Researcher: The target is DNA polymerase V, a bacterial enzyme known for error-prone copying past DNA damage. The chain modelled may be just one domain of it.
Target sequence: MPRTADIYAAFVAAIQLNPKGYRYLSTDSFIEKLREFNWHYTREDANAWIERYQKDFADKTTDGSDNRYWILCNMGRVQ
Starting binder, a 77-residue minibinder: SLFRRIMRLSLPEIERLVFRLYRALDIVERAIDRSRSPRERRRLKRLLRRYQDILFPSMQAFDKKAAQEAAAAAAAQ

Modelled complex:
């Protein structure tokens, strides 16, 4: 049975660092990491979780896809 | 916000909070798995959501506070 704490672990594991030094992830990369923890989220579930719990990540998607491109912004901001 | 309130705690205090939440979530998750009543399952899922609403900000706060303290220590070098 998957554990609730593993959702956050999957999110952290999905974060990448680009050559310009900022942190990002796609919705699908989060879903992939969740599957590794036996969590099965739809894109809707994953996007809702990020919106609810990861307010420092901004949706910078350019093509209207539900496979969103999330970038860490406001690193010093308290939610 | 709950996150700002948690950020006022020390790292050991946040760690203890997270540990207690893990134990509570484990109990609720097992109860959901064993539930035979749709009404009971809905009640337990609402409780699970309430614990998640505390857990995830707590884990984020731990990581943020740990990073802030590490940065402060590095700057003092």
């Amino acid at each position: 049975m998957p554990r609730t704490a593993d959702i956050y672990a999957a999110f952290v594991a999905a974060i990448q660092l680009n050559p310009k030094g900022y942190r990002y992830l796609s919705t699908d990369s989060f879903i992939e990491k969740l599957r590794e923890f036996n969590w099965h989220y739809t894109r809707e579930d994953a996007n809702a979780w990020i919106e609810r719990y990861q307010k420092d990540f901004a949706d910078k998607t350019t093509d209207g896809s539900d496979n969103r491109y999330w970038i860490l912004c406001n690193m010093g901001r308290v939610q | 916000s709950l996150f700002r309130r948690i950020m006022r705690l020390s790292l050991p205090e946040i760690e203890r909070l997270v540990f207690r939440l893990y134990r509570a979530l484990d109990i609720v998750e097992r109860a959901i798995d064993r539930s035979r009543s749709p009404r009971e399952r809905r009640r337990l899922k609402r409780l699970l959501r309430r614990y998640q609403d505390i857990l995830f900000p707590s884990m984020q706060a731990f990581d943020k506070k740990a990073a802030q303290e590490a940065a402060a220590a590095a700057a003092a070098q």
Which part of the target does the binder face?

Modeller: Mostly two helices and the loops beside them. The target's helices offer T4, A5, I7, Y8, V12, W49, R52 and Y53; its loops offer M1, P2, R3, Q54, M75 and G76. That makes a greasy, aromatic patch edged with positive charge from R3 and R52. The binder's helix 3 covers much of it: its F56 sits among the target's T4, I7, Y8, W49 and Y53, while its D53 pairs with R52. Everything said here about binding is inferred by computation; none of it has been observed in an experiment.

Researcher: Round 1 starts from that design with F19R/Q60N/Q68E. Does the trio leave binding intact?

Modeller: Yes, and it is predicted to improve it by a large margin, so all three substitutions are carried forward. Only position 60, on helix 3, meets the target. Q60 made slight contact with the target's Y8, Y53, Q54, D56 and Q79; N60 hydrogen-bonds to the backbone of Y53 and to Q54. Elsewhere, the binder's Q52 gains a hydrogen bond to T4 and its M59 loses contact with A5. R19 and E68 have no steady target contact, so the contacts point towards N60, but the trio can't be split.

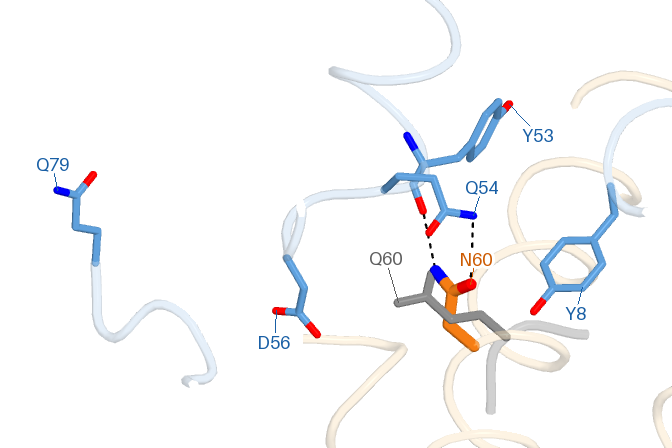
Q60N near the target's Y8, Y53, Q54, D56 and Q79, with the old side chain gray, the new one orange and the target blue. These views use one predicted model apiece and draw its polar contacts as dashes; the text follows the consensus of the predictions, so the two can differ.

Researcher: Round 2 puts L55Y/N60Q/F62A on the current lead, returning position 60 to glutamine. Should this be considered a gain-of-binding variant?

Modeller: Yes, it gains binding in the prediction, again by a large margin, and becomes the current lead. On helix 3, L55 only grazed the target's T4, whereas Y55 rests against T4 and A5. Q60 gives up the hydrogen bonds to Y53 and Q54 and keeps only light contact there. Position 62 has no steady target contact before or after. The larger tyrosine may cover more of the surface, though the gain belongs to the set.

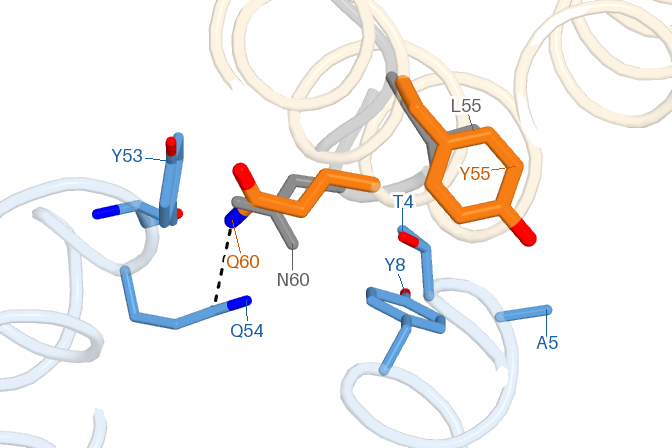
L55Y and N60Q beside the target's T4, A5, Y8, Y53 and Q54.

Researcher: Round 3 is D26G/L48F/M59V. Is binding better after it, or not?

Modeller: Not. It's predicted to be far worse, and the current lead stays. On helix 2, D26 formed a salt bridge with the target's R3, and G26 has no steady contact. Nearby E29 also loses its salt bridge with R3 and its contact with M1. On helix 3, F48 touches T4 as lightly as L48 did, and V59 still lies against Y8. Glycine can loosen a helix, which might explain the disturbance around E29, but three changes came together.

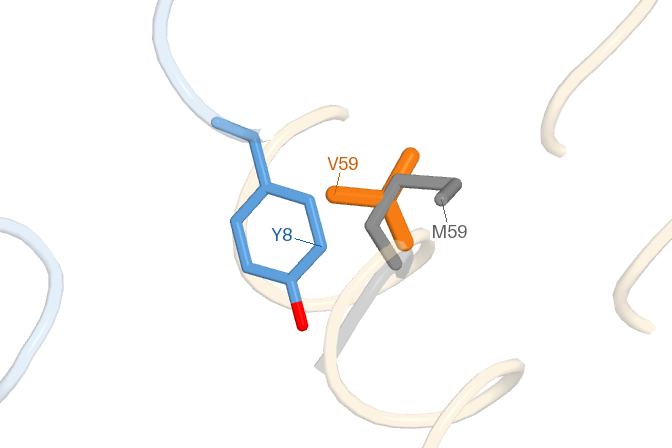
M59V beside the target's Y8.

Researcher: Round 4 is a single substitution, K64N, on helix 3. Is binding impaired by it?

Modeller: No, it's predicted to be preserved, and the current lead stays. K64 only brushed the target's R77, and N64 only brushes D56 and M75. With so little contact on either side, a neutral result is unsurprising.

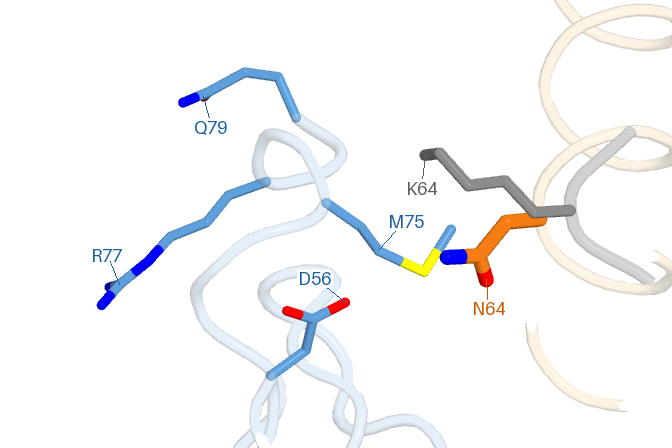
K64N near the target's D56, M75, R77 and Q79.

Researcher: Round 5 is D33E/K45R/Q52W. Would ordering it give me a better binder than I have now?

Modeller: No, a much worse binder, by prediction. The model finds no reliable placement for this variant, so its new contacts can't be read. What was at stake is clearer: D33 on helix 2 hydrogen-bonded to the backbone of the target's M1, and Q52 on helix 3 hydrogen-bonded to T4. K45 had no steady contact. Tryptophan is far bulkier than glutamine and may not fit at 52, but the trio isn't separated. The current lead stays.

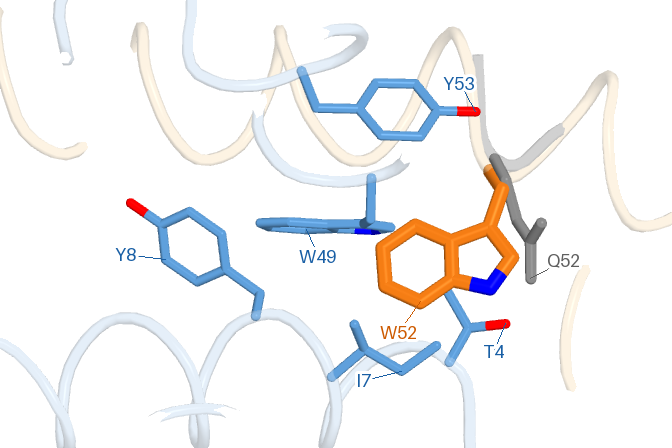
Q52W laid onto the earlier design's pose, with the target's T4, I7, Y8, W49 and Y53.

Researcher: Round 6 is V18S, on helix 2. Does that leave binding intact?

Modeller: Yes, essentially untouched, as far as the model can tell. Neither V18 nor S18 has a steady target contact. The binder's K64 picks up a salt bridge with the target's D56, yet no predicted benefit follows. Position 18 probably matters little to the interface, and the current lead stays.

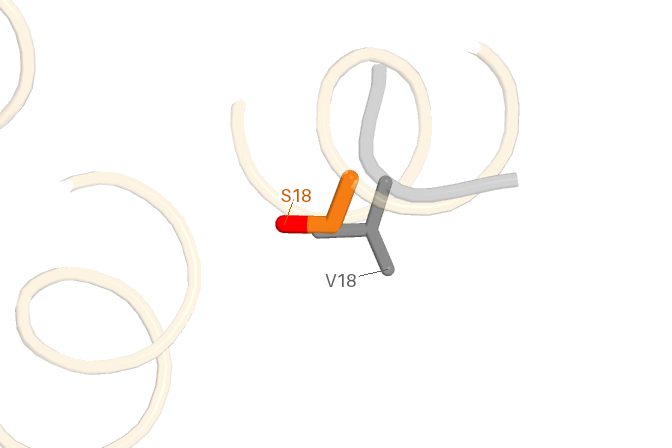
V18S, with no target residue close enough to be drawn.

Researcher: Round 7 is D26W/L48G/Y55M. Should it be considered a gain-of-binding variant?

Modeller: No, it's expected to lose binding, and heavily. Again there is no trustworthy pose, so only the old contacts can be discussed: D26's salt bridge with the target's R3, L48's light touch on M1 and T4, and Y55's contact with T4 and A5. A bulky tryptophan at 26 may be hard to accommodate, but any of the three could be responsible. The current lead stays.

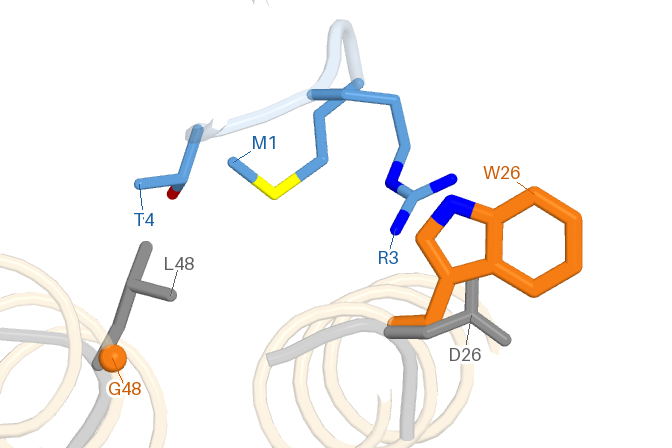
D26W and L48G laid onto the earlier design's pose, near the target's M1, R3 and T4.

Researcher: Round 8 is Q60N alone, now alongside Y55 and A62. Is binding better after it, or not?

Modeller: Better, yes, by a plain margin in the prediction, and N60 joins the current lead. Q60 made only light contact with the target's Y8, Y53 and Q54. N60 restores the hydrogen bonds to the backbone of Y53 and to Q54. Both side chains end in the same amide group, so the shorter reach of asparagine probably suits this spot better. Here the gain does belong to one substitution.

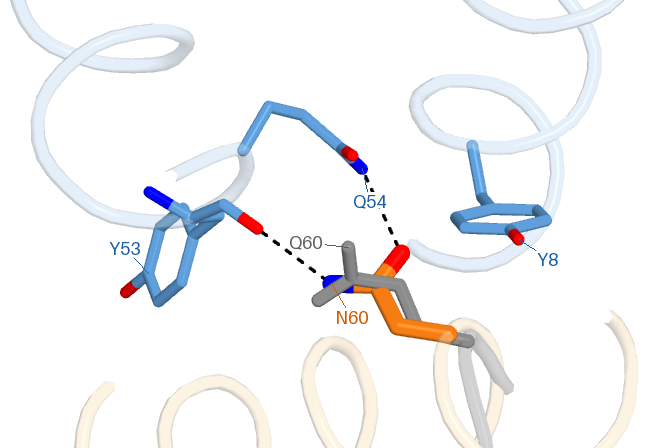
Q60N beside the target's Y8, Y53 and Q54.

Researcher: Round 9 is E29Q/L48M/D63E. Is binding impaired by it?

Modeller: Yes, impaired, by a plain margin in the prediction. On helix 2, E29 touched the target's M1 and R3, formed a salt bridge with R3, and hydrogen-bonded to T4 and its backbone. Q29 keeps only a faint touch on M1. On helix 3, M48 grazes T4 much as L48 did, while E63 keeps the hydrogen bond to Y8 but loses the closer contact. The binder's I32 and D33 also lose contacts with M1. Glutamine has no charge to pair with R3, a likely part of the loss, though not an isolated one. The current lead stays.

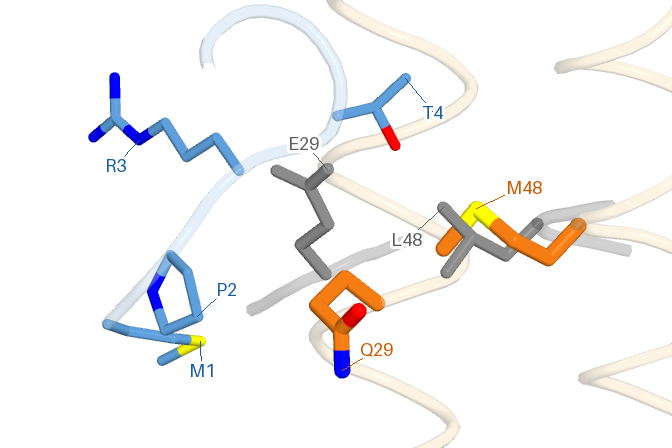
E29Q and L48M near the target's M1, P2, R3 and T4.

Researcher: Round 10 is Y22E/D26S/A76S. Would ordering it give me a better binder than I have now?

Modeller: No, an equivalent binder, by prediction. Yet on helix 2, Y22 gives up a hydrogen bond to the target's R3 and contact with R3 and A5, and D26 gives up its salt bridge with R3. Neither replacement has a steady contact, and position 76 never had one. The contacts don't explain why these losses cost nothing. The current lead stays.

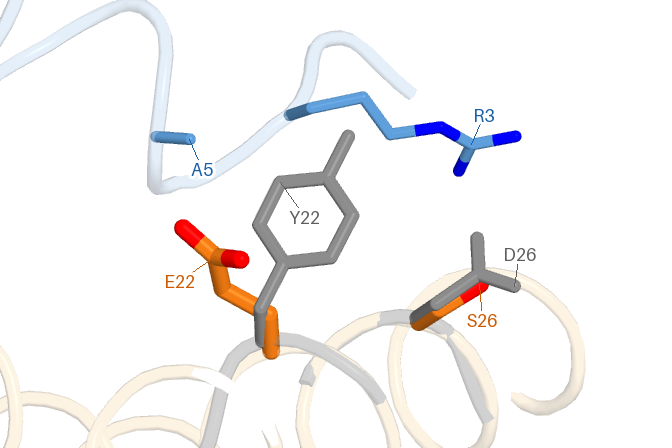
Y22E and D26S near the target's R3 and A5.

Researcher: Round 11 keeps Y22E but joins it to M59E/N60F. Does that leave binding intact?

Modeller: No, it's predicted to impair binding severely. No dependable pose emerges. Before the change, M59 lay against the target's Y8, with its own backbone hydrogen-bonding to that residue, and N60 held the backbone of Y53 and Q54. Phenylalanine's side chain can't form hydrogen bonds like asparagine's, which may contribute. Y22E was tolerated in the previous round's company, so suspicion falls more on 59 and 60, without separating them. The current lead stays.

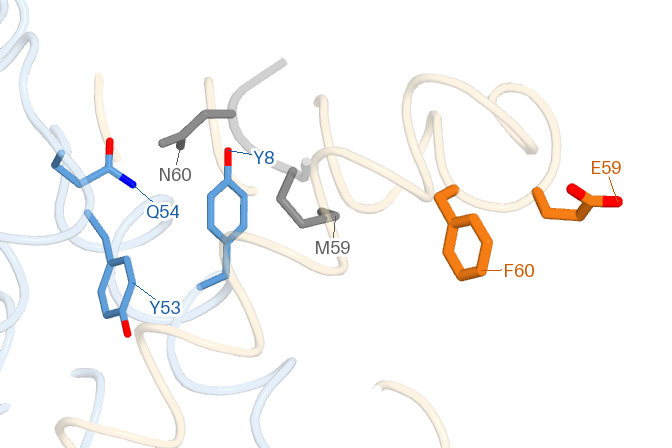
M59E and N60F laid onto the earlier design's pose, near the target's Y8, Y53 and Q54.

Researcher: Round 12 is R4W, on helix 1. Should it be considered a gain-of-binding variant?

Modeller: No, binding is predicted to be neutral. R4 had no steady contact, while W4 reaches the target's G76 and R77. The binder's S1 and N60 gain hydrogen bonds to Q79, S1's to its backbone, and F3 now touches Q79 too. The contacts don't explain why these additions bring no predicted benefit. The current lead stays.

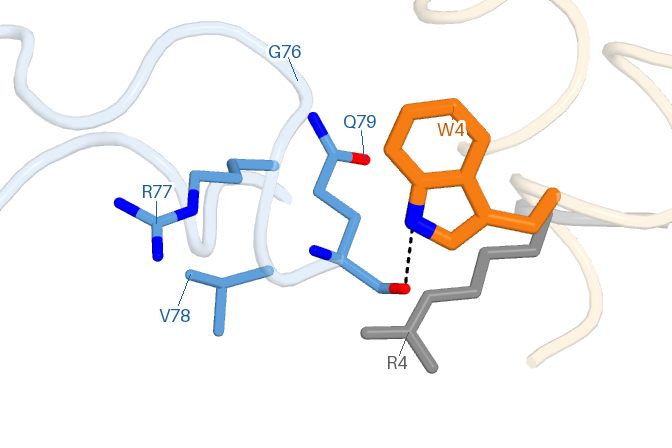
R4W near the target's G76, R77, V78 and Q79.

Researcher: Round 13 is Y22A alone. Is binding better after it, or not?

Modeller: Not better; unchanged, according to the prediction. A22 loses the tyrosine's hydrogen bond to the target's R3 and its contact with R3 and A5, and nothing steady replaces them. Since this is a single substitution, it suggests that Y22's contacts contribute little. The current lead stays.

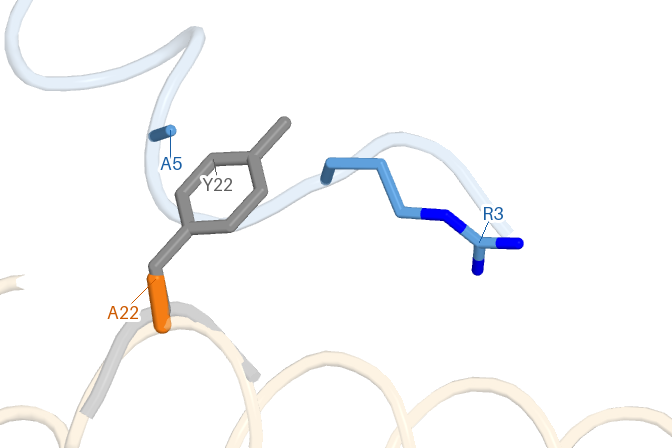
Y22A near the target's R3 and A5.

Researcher: Round 14 is L25F, also on helix 2. Is binding impaired by it?

Modeller: Yes, impaired, by a plain margin in the prediction. F25 still lies against the target's T4, as L25 did, but the binder's Y55 loses its own contact with T4. The larger ring may be crowding Y55 out. The current lead stays.

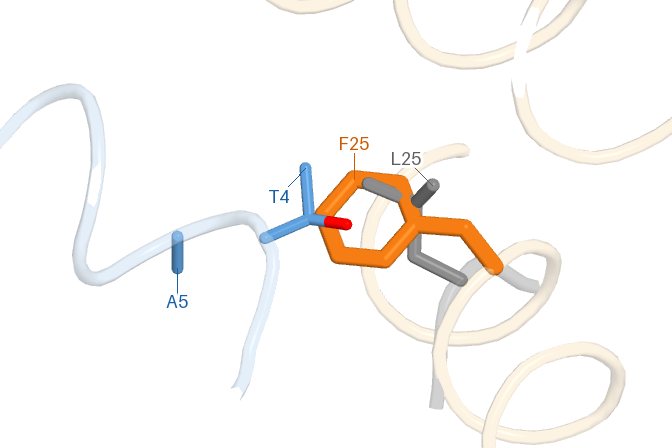
L25F beside the target's T4 and A5.

Researcher: Round 15 is E29Y alone. Would ordering it give me a better binder than I have now?

Modeller: No, a much worse binder, by prediction. There is no reliable pose to show what Y29 does. E29 had the salt bridge with the target's R3, hydrogen bonds to T4 and its backbone, and contact with M1. Tyrosine is bulkier and lacks the negative charge that R3 favors, a probable reason for the loss. This time no other substitution shares the blame. The current lead stays.

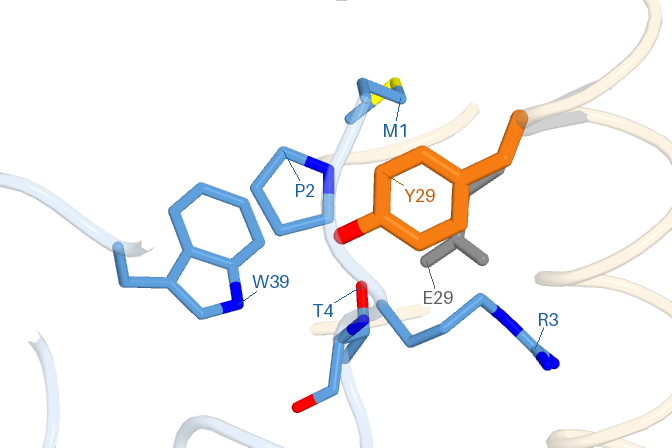
E29Y laid onto the earlier design's pose, near the target's M1, P2, R3, T4 and W39.

Researcher: Round 16 is E29D/D33S/F56W. Does it leave binding intact?

Modeller: No, it's predicted to impair binding by a large margin. D29 keeps the hydrogen bonds to T4 and its backbone but loses M1 and the salt bridge with R3. S33 still touches M1 without the hydrogen bond to its backbone. On helix 3, W56 keeps all of F56's contacts and adds A5. Around them, the binder's L25 and Y55 lose contact with T4, and Q52 loses its hydrogen bond there. Aspartate has the right charge but may be too short to reach R3. The set can't be divided further, and the current lead stays.

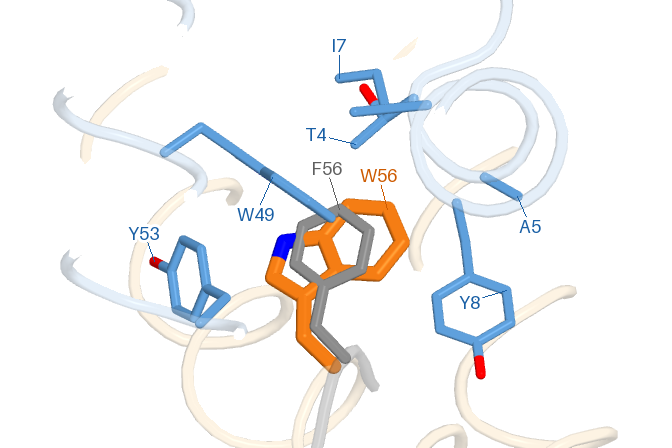
F56W among the target's T4, A5, I7, Y8, W49 and Y53.

Researcher: Round 17 is L25I. Should it be considered a gain-of-binding variant?

Modeller: No, binding is neutral in the prediction. I25 rests against the target's T4 just as L25 did. The two side chains are equally greasy and equal in size, which probably explains the even result. The current lead stays.

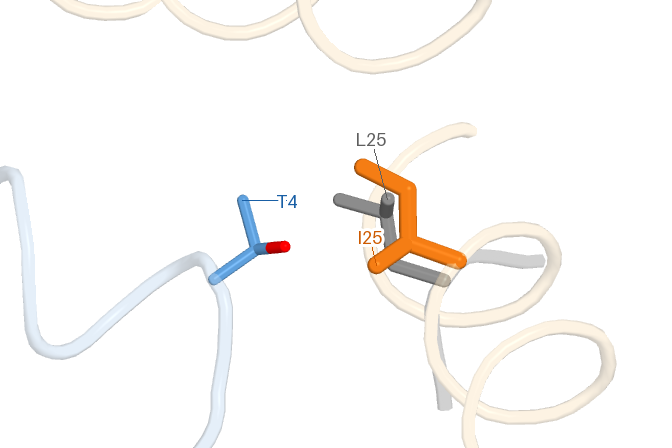
L25I beside the target's T4.

Researcher: Round 18 is Y22E/E68Q/A72E. Is binding better after it, or not?

Modeller: Not better; unchanged, by prediction. E22 keeps only a light touch on the target's A5, having lost R3. Positions 68 and 72, on helix 3, have no steady contact in either version. The binder's S1 gains a hydrogen bond to the backbone of Q79, without visible benefit. This fits the earlier sign that position 22 is permissive. The current lead stays.

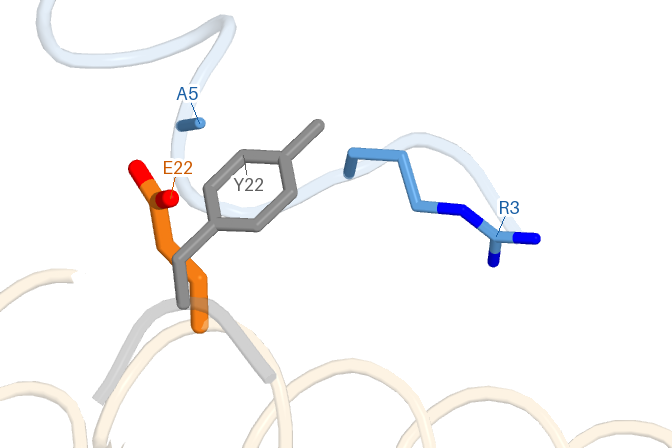
Y22E near the target's R3 and A5.

Researcher: Round 19 is M59Q/N60M/D63S. Is binding impaired by it?

Modeller: Yes, impaired, by a plain margin in the prediction. Q59 still lies against the target's Y8, but the backbone hydrogen bond from position 59 is gone. M60 loses the bonds to Y53 and Q54 and touches D56 instead. S63 loses D63's hydrogen bond to Y8. New contacts, P57 with Y53 and a K64 salt bridge with D56, don't make up for it. Methionine can't replace asparagine's side-chain hydrogen bonds, a likely factor among three changes. The current lead stays.

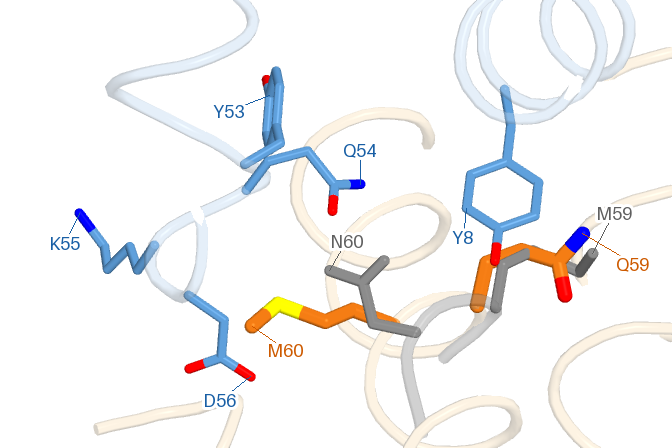
M59Q and N60M near the target's Y8, Y53, Q54, K55 and D56.

Researcher: Which design is best overall, then?

Modeller: The lead from round 8, which differs from the start by F19R/L55Y/Q60N/F62A/Q68E. It is predicted to bind far better than the starting design, with a confidently modelled interface.
Final design: SLFRRIMRLSLPEIERLVRRLYRALDIVERAIDRSRSPRERRRLKRLLRRYQDIYFPSMNAADKKAAEEAAAAAAAQ

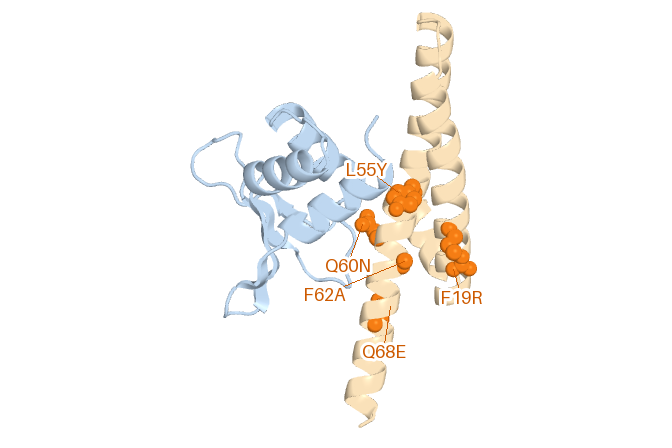
The whole complex, with the target pale blue, the binder pale orange and the side chains that differ from the start as orange spheres.

Researcher: What does this target want from a binder?

Modeller: On helix 2, the predictions favor glutamate at 29, with both the charge and the length to meet the target's R3 and T4. Tyrosine there fails on its own; glutamine and aspartate appear only in losing groups. Position 25 favors leucine or isoleucine against T4, and phenylalanine is best avoided. D33, which holds the backbone of M1, looks worth keeping, though its replacements were never tested alone.

On helix 3, asparagine at 60 has the clearest support, beating glutamine in a direct swap. Phenylalanine and methionine there appear only in losing groups. Tyrosine at 55 arrived with a large predicted gain, but in company. Q52, F56, M59 and D63 meet T4, the aromatic pocket and Y8; every set that changed one of them lost, yet none was isolated. D53, facing R52 and Y53, was never varied.

Freedom lies elsewhere. Position 22 tolerates alanine and, in company, glutamate. Positions 4, 18 and 64 each accepted the one change tried. Position 26 is subtler: serine passed within a neutral set, while glycine and tryptophan appeared in losing ones. The predictions favor keeping acids towards R3 and R52, a fitted greasy and aromatic core, and a short amide at 60. They advise against bulk at 25 or 29, and against counting a new contact at the edge as a gain in itself.